Client: Which surface of the target does this nanobody cover? The target is a translation elongation factor-like protein from a Micrarchaeota archaeon.

Target: MAKVLVGEVDHVFGKLNVAALKLKGELKVGDRISIENKEGTTVVQETITSMQVVHKPVEVAQAGDDITIKVAGKVHAGNLVYKITEG

Starting nanobody: QVQLVESGGGVVQAGGSLRLSCAASGSLAGVDVMAWYRQAPGNVRRLVAAIEVADDSPNYEDSVRGRFTISRDNAENTVSLQMNSLKPEDTAIYYCNVLRFEGPQPIDLGSWGQGTQVTVSS

This is the structural model for those sequences.
């Protein structure tokens, strides 16, 4: 499965199961992402169903934007975020 | 609706400290997170630190972790940011807000204030 780096977990709201991501590449609603720990193990895979930039809904977020996502697994600041691409 | 007033900014030398204060007025019902943000010139407003209301768990942007401490005083409806070991890259206008989350989506429950300027000289 091909992947491209699109961001990094900046912080996590643990009681809310929400991770804040700092983007380094373009991300669109509908994209699939994989979050990897520092050992390179995938700890979360999610489909982006919605995004907000500066608290306004967007269909596309760019490098330098911050977004928040709901996460089903445990992630930590510094974990890398990849967009899963078709080979 | 929550009104927010930031104070405590100023000019300080690198390595110095400042303590910011945010007074919130109005109902805090439904608030999940109280947060500090900053906006450097030419950049968007970004989260610096947040505190989850349910258990006072703090969260920090990586670049301030270990140097900044967020705290709140529920009796006074205030959230504070103790900033130690300040660096020139911490220079920005600092803002506070209070948030509710619907799923992953933050909802600003407060009106953004004018902020408080922090300038760190080398």
């Amino acid at each position: 499965m091909a992947k491209v780096l699109v961001g990094e977990v900046d912080h996590v709201f643990g009681k809310l199961n929400v991770a804040a991501l700092k983007l380094k590449g373009e991300l669109k609603v509908g994209d699939r992402i994989s979050i990897e720990n520092k050992e390179g193990t995938t700890v979360v895979q999610e489909t982006i169903t919605s995004m907000q930039v500066v608290h306004k809904p967007v269909e596309v977020a760019q490098a330098g934007d911050d977004i928040t996502i709901k996460v089903a697994g445990k992630v930590h600041a510094g974990n890398l975020v990849y967009k899963i691409t078709e080979g | 609706q929550v009104q927010l007033v930031e104070s405590g900014g100023g000019v300080v030398q690198a390595g110095g400290s400042l303590r910011l204060s945010c007074a919130a007025s109005g109902s805090l019902a439904g608030v999940d997170v109280m947060a500090w943000y900053r906006q450097a010139p030419g950049n968007v407003r970004r989260l610096v630190a947040a505190i989850e209301v349910a258990d006072d768990s703090p969260n920090y942007e990586d670049s301030v972790r270990g140097r900044f401490t967020i705290s709140r005083d529920n009796a006074e409806n205030t959230v504070s940011l103790q900033m130690n070991s300040l660096k020139p890259e911490d220079t920005a206008i600092y803002y506070c807000n209070v948030l509710r989350f619907e799923g992953p989506q933050p909802i600003d429950l407060g009106s953004w204030g004018q902020g408080t300027q922090v300038t760190v000289s080398s």

Consultant: It covers strands bearing target Phe13, Val18 and Thr68, and loops bearing Lys15, Leu16, Gln52 and His55. Numbering is sequential along each chain, with no antibody scheme. All structures and binding outcomes here are computed predictions, not measurements. Each step mutates the template, the best binder so far.

Client: In CDR2, binder Glu52 touches target Phe13 and hydrogen-bonds to the Gly14 and Lys15 backbone. In CDR3, Phe101 rests against target Phe13, Leu16 and Val18. What happens if we go with Glu52Pro and Phe101Tyr?

Consultant: Predicted binding gets weaker, and no reliable pose emerges. Proline cannot make glutamate's hydrogen bonds, though tyrosine's added hydroxyl could also matter.

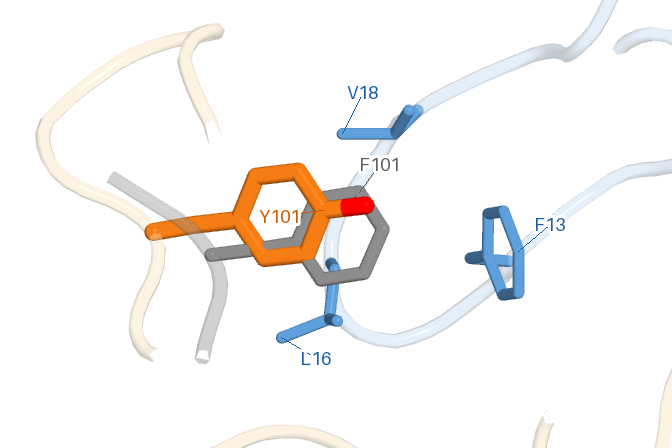
Phe101Tyr beside target Phe13, Leu16 and Val18, with the old side chain gray, the new orange and the target blue. Dashes in these pictures mark polar contacts in a single prediction; the text goes by what most predictions agree on, which may be fewer bonds.

Client: Binder Asp55 touches target Lys15. Could Asp55Lys, with Glu52Gln at that same loop, weaken the interaction?

Consultant: Yes, weakening is predicted, with an uncertain placement. Removing negative charges and adding a positive one beside a lysine is plausibly unfavorable.

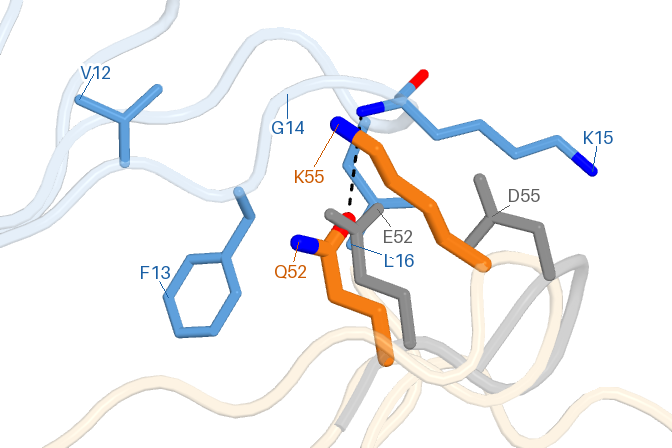
Glu52Gln and Asp55Lys near target Phe13, Gly14 and Lys15.

Client: Binder Gly103 grazes target Val18 and Lys70. Is Gly103Asp with Glu52Asp a gain, a loss or neutral?

Consultant: A predicted loss, without dependable contacts. Aspartate keeps the charge at 52 but may be too short to reach the target backbone.

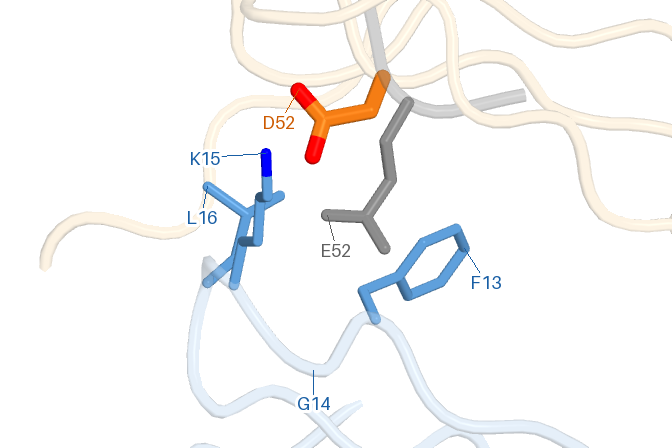
Glu52Asp near target Gly14 and Lys15.

Client: Binder Leu99 brushes target His55. What is the impact of Leu99Glu with Glu52Ile?

Consultant: Computed binding strength decreases, and the pose is unresolved. Isoleucine's side chain cannot hydrogen-bond, which may contribute.

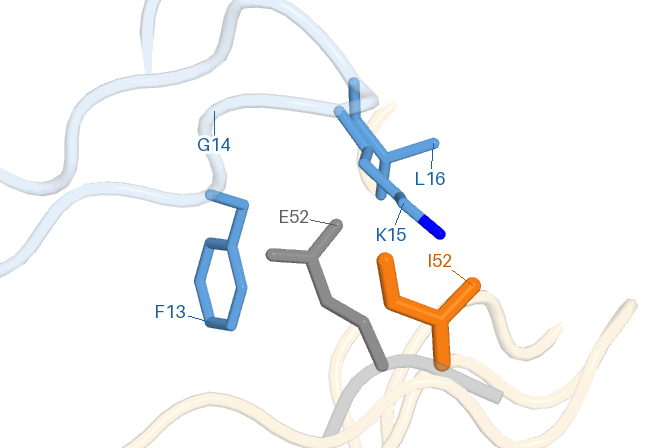
Glu52Ile near target Phe13, Gly14 and Lys15.

Client: Binder Pro104 touches target Ile69 and Lys70, and its backbone bonds to Thr68. Binder Gln105 hydrogen-bonds to target Ser50 and Gln52. After Pro104Gly and Gln105Leu, is binding more or less avid?

Consultant: Far more avid, by prediction, so this becomes the template. Gly104 keeps the backbone bond, Leu105 lies against target Ser50, Met51 and Gln52, and binder Phe101 now also reaches target Thr68. Glycine's flexibility may let the loop settle better, but neither mutation is tested alone.

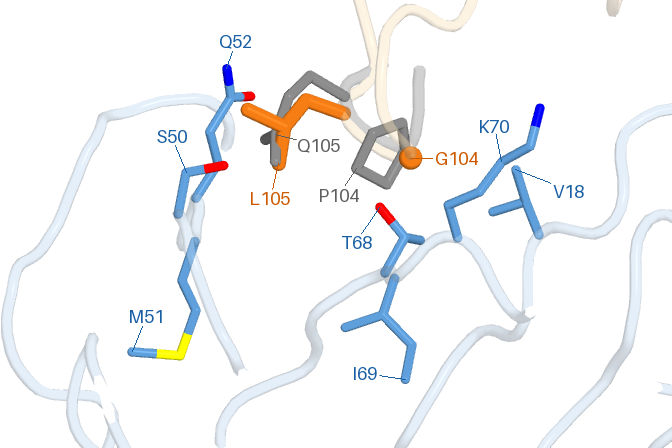
Pro104Gly and Gln105Leu near target Ser50, Gln52 and Thr68.

Client: Binder Asp108 touches and hydrogen-bonds to target His55. Does binding survive Asp108Ser intact, along with Leu105Ile at the new leucine?

Consultant: No, it is expected to weaken. Isoleucine keeps leucine's partners, while serine hardly reaches His55, making the lost bond the likelier cause.

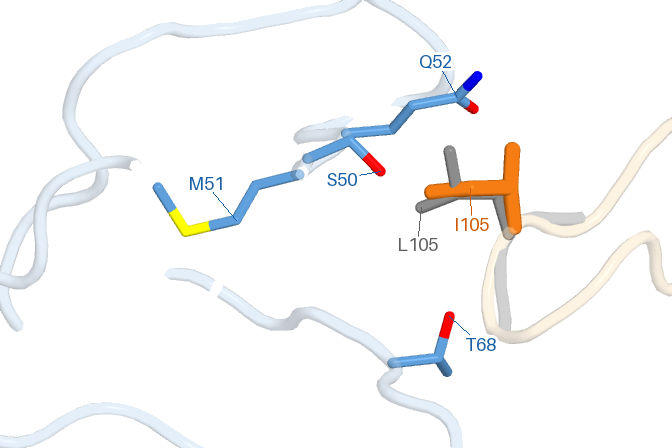
Leu105Ile beside target Ser50, Met51 and Gln52.

Client: Binder Pro106 skims target Gln52 and Thr68. What happens with Pro106His plus Phe101Tyr, at the hydrophobic patch around target Phe13?

Consultant: Modelled binding gets much weaker, with no settled pose. A hydroxyl may be costly to bury there, or the loop may need proline's rigidity.

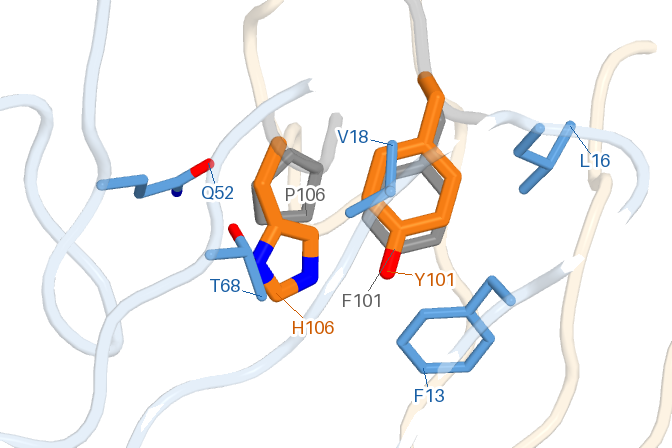
Phe101Tyr and Pro106His near target Phe13, Val18 and Gln52.

Client: Could Phe101Leu at that patch, with Asp108Ser opposite target His55, weaken the interaction?

Consultant: Yes, the predicted drop is large and the placement doubtful. Leucine may underfill the space the ring occupies, compounding any cost of serine.

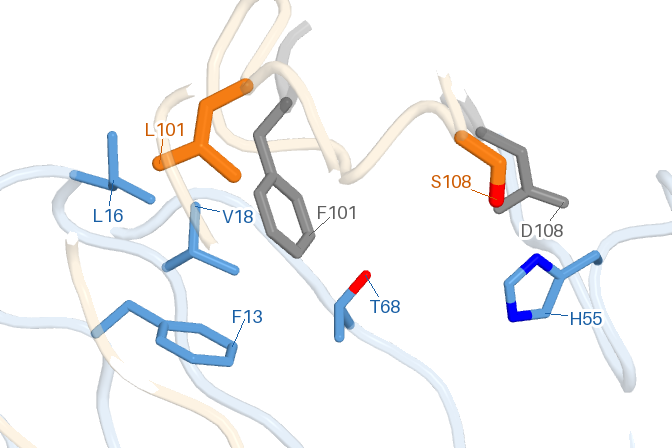
Phe101Leu and Asp108Ser, laid onto the template's pose, near target Phe13, Leu16 and His55.

Client: Binder Gly103 now grazes only target Lys70. How would you label Gly103Phe, together with Phe101His at the patch?

Consultant: A large predicted loss, with no trustworthy pose. Histidine may be too polar for the patch, and phenylalanine too bulky at 103.

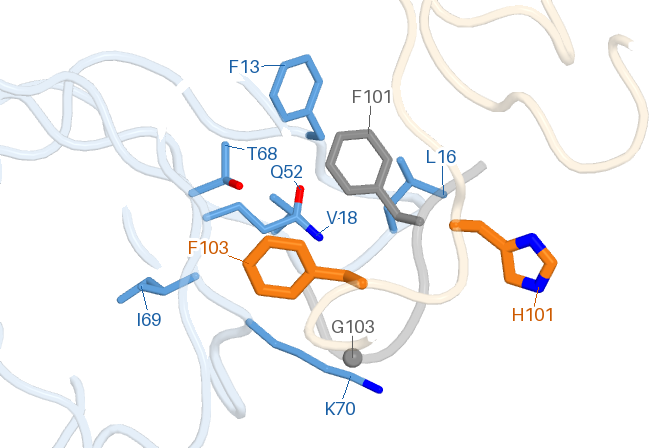
Phe101His and Gly103Phe near target Phe13, Val18 and Lys70.

Client: Binder Leu105 covers target Ser50, Met51 and Gln52. How do Leu105Phe and Gly103Val affect binding strength?

Consultant: It decreases sharply in the prediction, leaving the contacts unknown. Branched valine could strain the loop, or the ring could crowd the target.

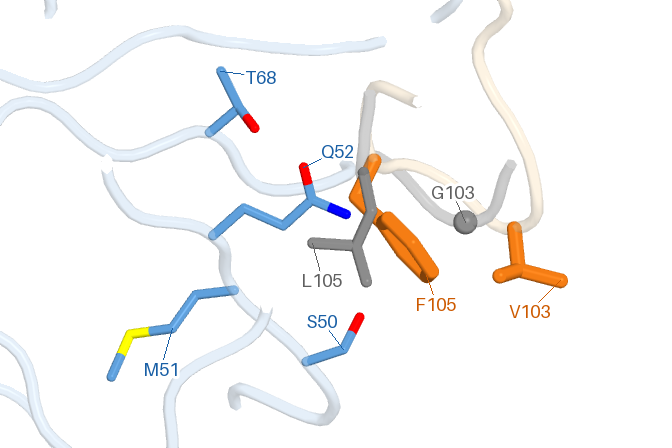
Leu105Phe and Gly103Val near target Ser50, Met51 and Gln52.

Client: Asp55Asn changes a neighbor of target Lys15, and Pro106Leu a light contact with target Gln52 and Thr68. Does the nanobody bind more or less avidly?

Consultant: Much less avidly, as computed, and without a clear pose. Losing either the negative charge or proline's constraint could be responsible.

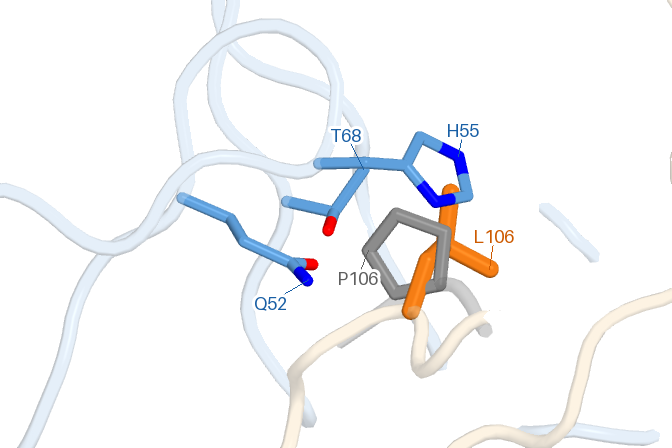
Pro106Leu near target Gln52, His55 and Thr68.

Client: Does binding survive Gly103Gln and Pro106Gln, given that both old residues only skim the target?

Consultant: No, it is predicted to weaken greatly, with no convincing placement. Such faint contacts don't explain that; loop shape might.

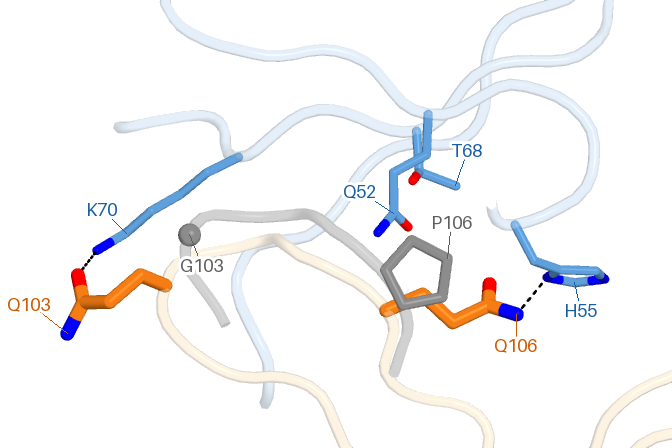
Pro106Gln and Gly103Gln near target Gln52, Thr68 and Lys70.

Client: Binder Ala54 just reaches target Lys15, and Leu105 still covers target Ser50 through Gln52. What happens with Ala54Leu and Leu105Arg?

Consultant: Predicted binding improves, and both join the template. Leu54 presses against Lys15, while Arg105 keeps only Gln52. Binder Glu52 gains a hydrogen bond to the target Leu16 backbone, and binder Asn59 gains bonds to target His11 and the Val12 backbone. Binder Tyr37 loses target His55. Leucine may help seat CDR2 along lysine's hydrocarbon stem, though the credit cannot be divided.

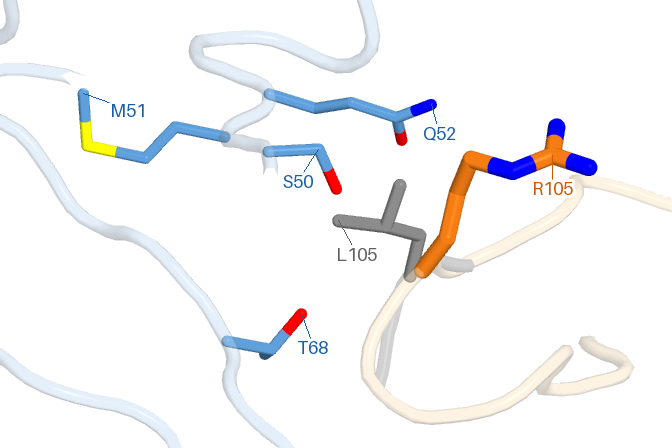
Leu105Arg beside target Ser50, Met51 and Gln52.

Client: Binder Gly103 grazes target Val18 and Lys70, and Asp108 bonds to target His55. Could Gly103Glu and Asp108Tyr weaken the interaction?

Consultant: Yes, a large weakening is expected. Tyrosine keeps the His55 bond and glutamate brushes Lys70. Despite some new packing elsewhere, binder Glu52 loses its bond to target Leu16 and its packing against Lys15, and binder Asn59 its bond to target His11. The CDR3 changes may therefore shift CDR2.

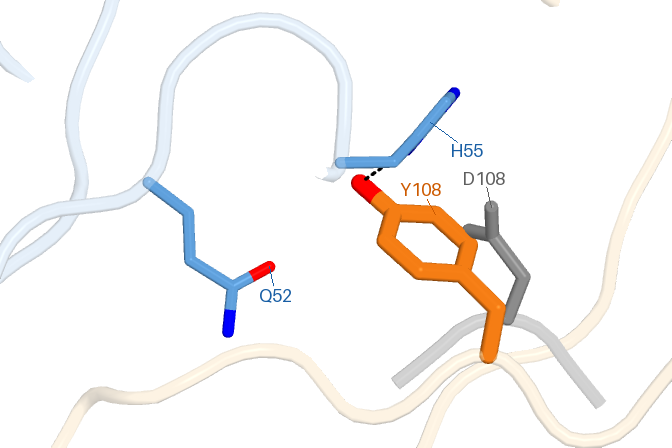
Asp108Tyr near target Gln52 and His55.

Client: Binder Ala50 sits against target Phe13. Is Ala50Met with Gly103Gln a gain, a loss or neutral?

Consultant: A large computed loss, with the pose undetermined. Methionine may not fit against that ring, but Gly103Gln also appears in an earlier losing pair.

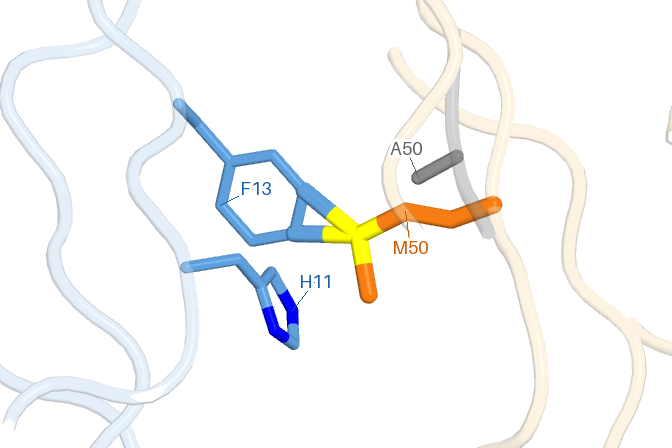
Ala50Met beside target His11 and Phe13.

Client: Binder Glu52 bonds to the target backbone from Gly14 to Leu16, and Gly104 to target Thr68. What is the impact of Glu52Ala and Gly104Leu?

Consultant: Modelled strength falls steeply, and no arrangement is reliable. Alanine cannot make glutamate's bonds, and leucine may distort the CDR3 loop.

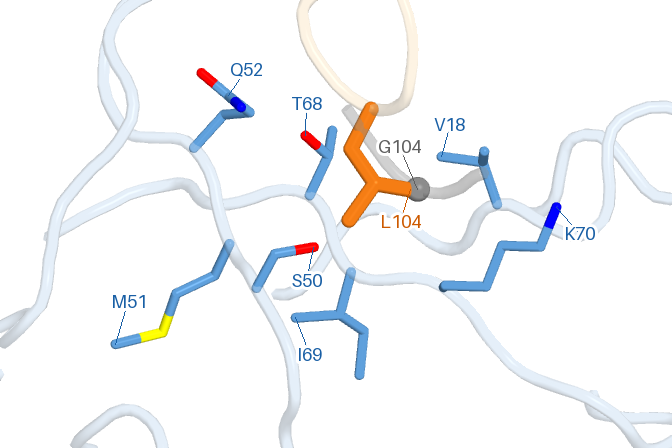
Gly104Leu near target Thr68, Ile69 and Lys70.

Client: Binder Phe101 covers the hydrophobic patch, and Arg105 leans on target Gln52. After Phe101Met and Arg105Lys, is binding tighter or looser?

Consultant: Far looser, by prediction, with contacts unresolved. Lysine preserves the charge, so I suspect the missing aromatic ring, although the pair doesn't isolate it.

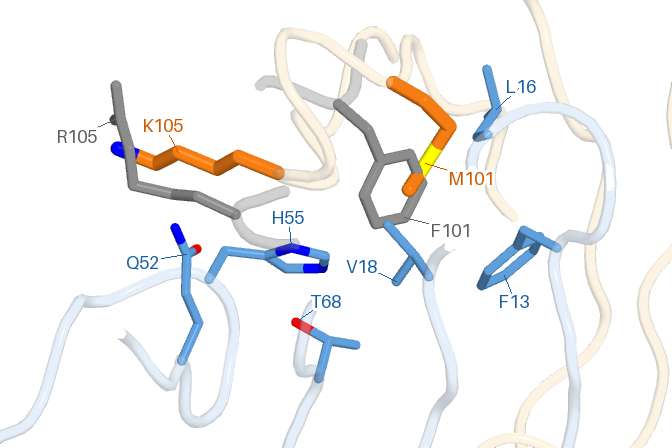
Phe101Met and Arg105Lys near target Phe13, Leu16 and Gln52.

Client: Binder Leu99 brushes target His55, to which binder Asp108 bonds. Does binding survive Leu99Phe and Asp108Thr intact?

Consultant: No, predicted binding weakens greatly. Phe99 finds no steady partner, Thr108 keeps the hydrogen bond without the packing, and binder Glu52 loses its bond to target Leu16. A bond to His55 alone seems insufficient.

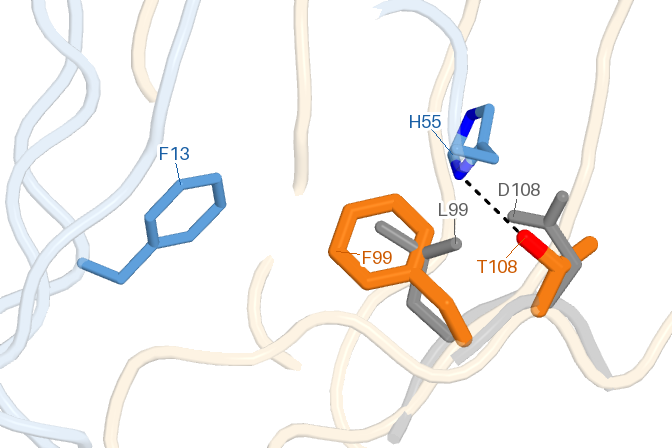
Asp108Thr and Leu99Phe near target Phe13 and His55.

Client: Which design comes out best?

Consultant: The one carrying Ala54Leu, Pro104Gly and Gln105Arg, the last by way of leucine. It is predicted to bind far better than the start, with a confidently modelled interface.

Final nanobody: QVQLVESGGGVVQAGGSLRLSCAASGSLAGVDVMAWYRQAPGNVRRLVAAIEVLDDSPNYEDSVRGRFTISRDNAENTVSLQMNSLKPEDTAIYYCNVLRFEGGRPIDLGSWGQGTQVTVSS

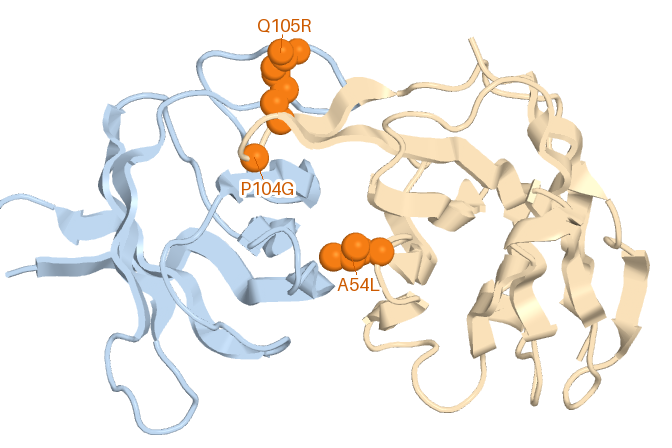
The final complex, with the target pale blue, the binder pale orange and the side chains changed from the start as orange spheres.

Client: What does this target want from a binder?

Consultant: The predictions favor hydrophobic cover for target Phe13 from binder Val33, Ala50 and Phe101, whose ring also spans target Leu16, Val18 and Thr68. In CDR2, they favor Glu52 bonding to the target loop's backbone, Leu54 and a salt-bridging Asp55 at target Lys15, and polar Asn59 at target His11. In CDR3, they favor Gly104 at target Thr68, arginine or leucine at 105 against target Gln52, and Asp108 at target His55. Framework Arg46 forms a salt bridge with target Asp66, though no step tests it.

They disfavor variants that replace binder Glu52, Phe101 or Asp108, even conservatively, or remove the charge at 55. Binder Gly103 and Pro106 also look worth keeping despite their scant contact, perhaps for loop shape. Because every step pairs mutations, each single-position preference remains an inference.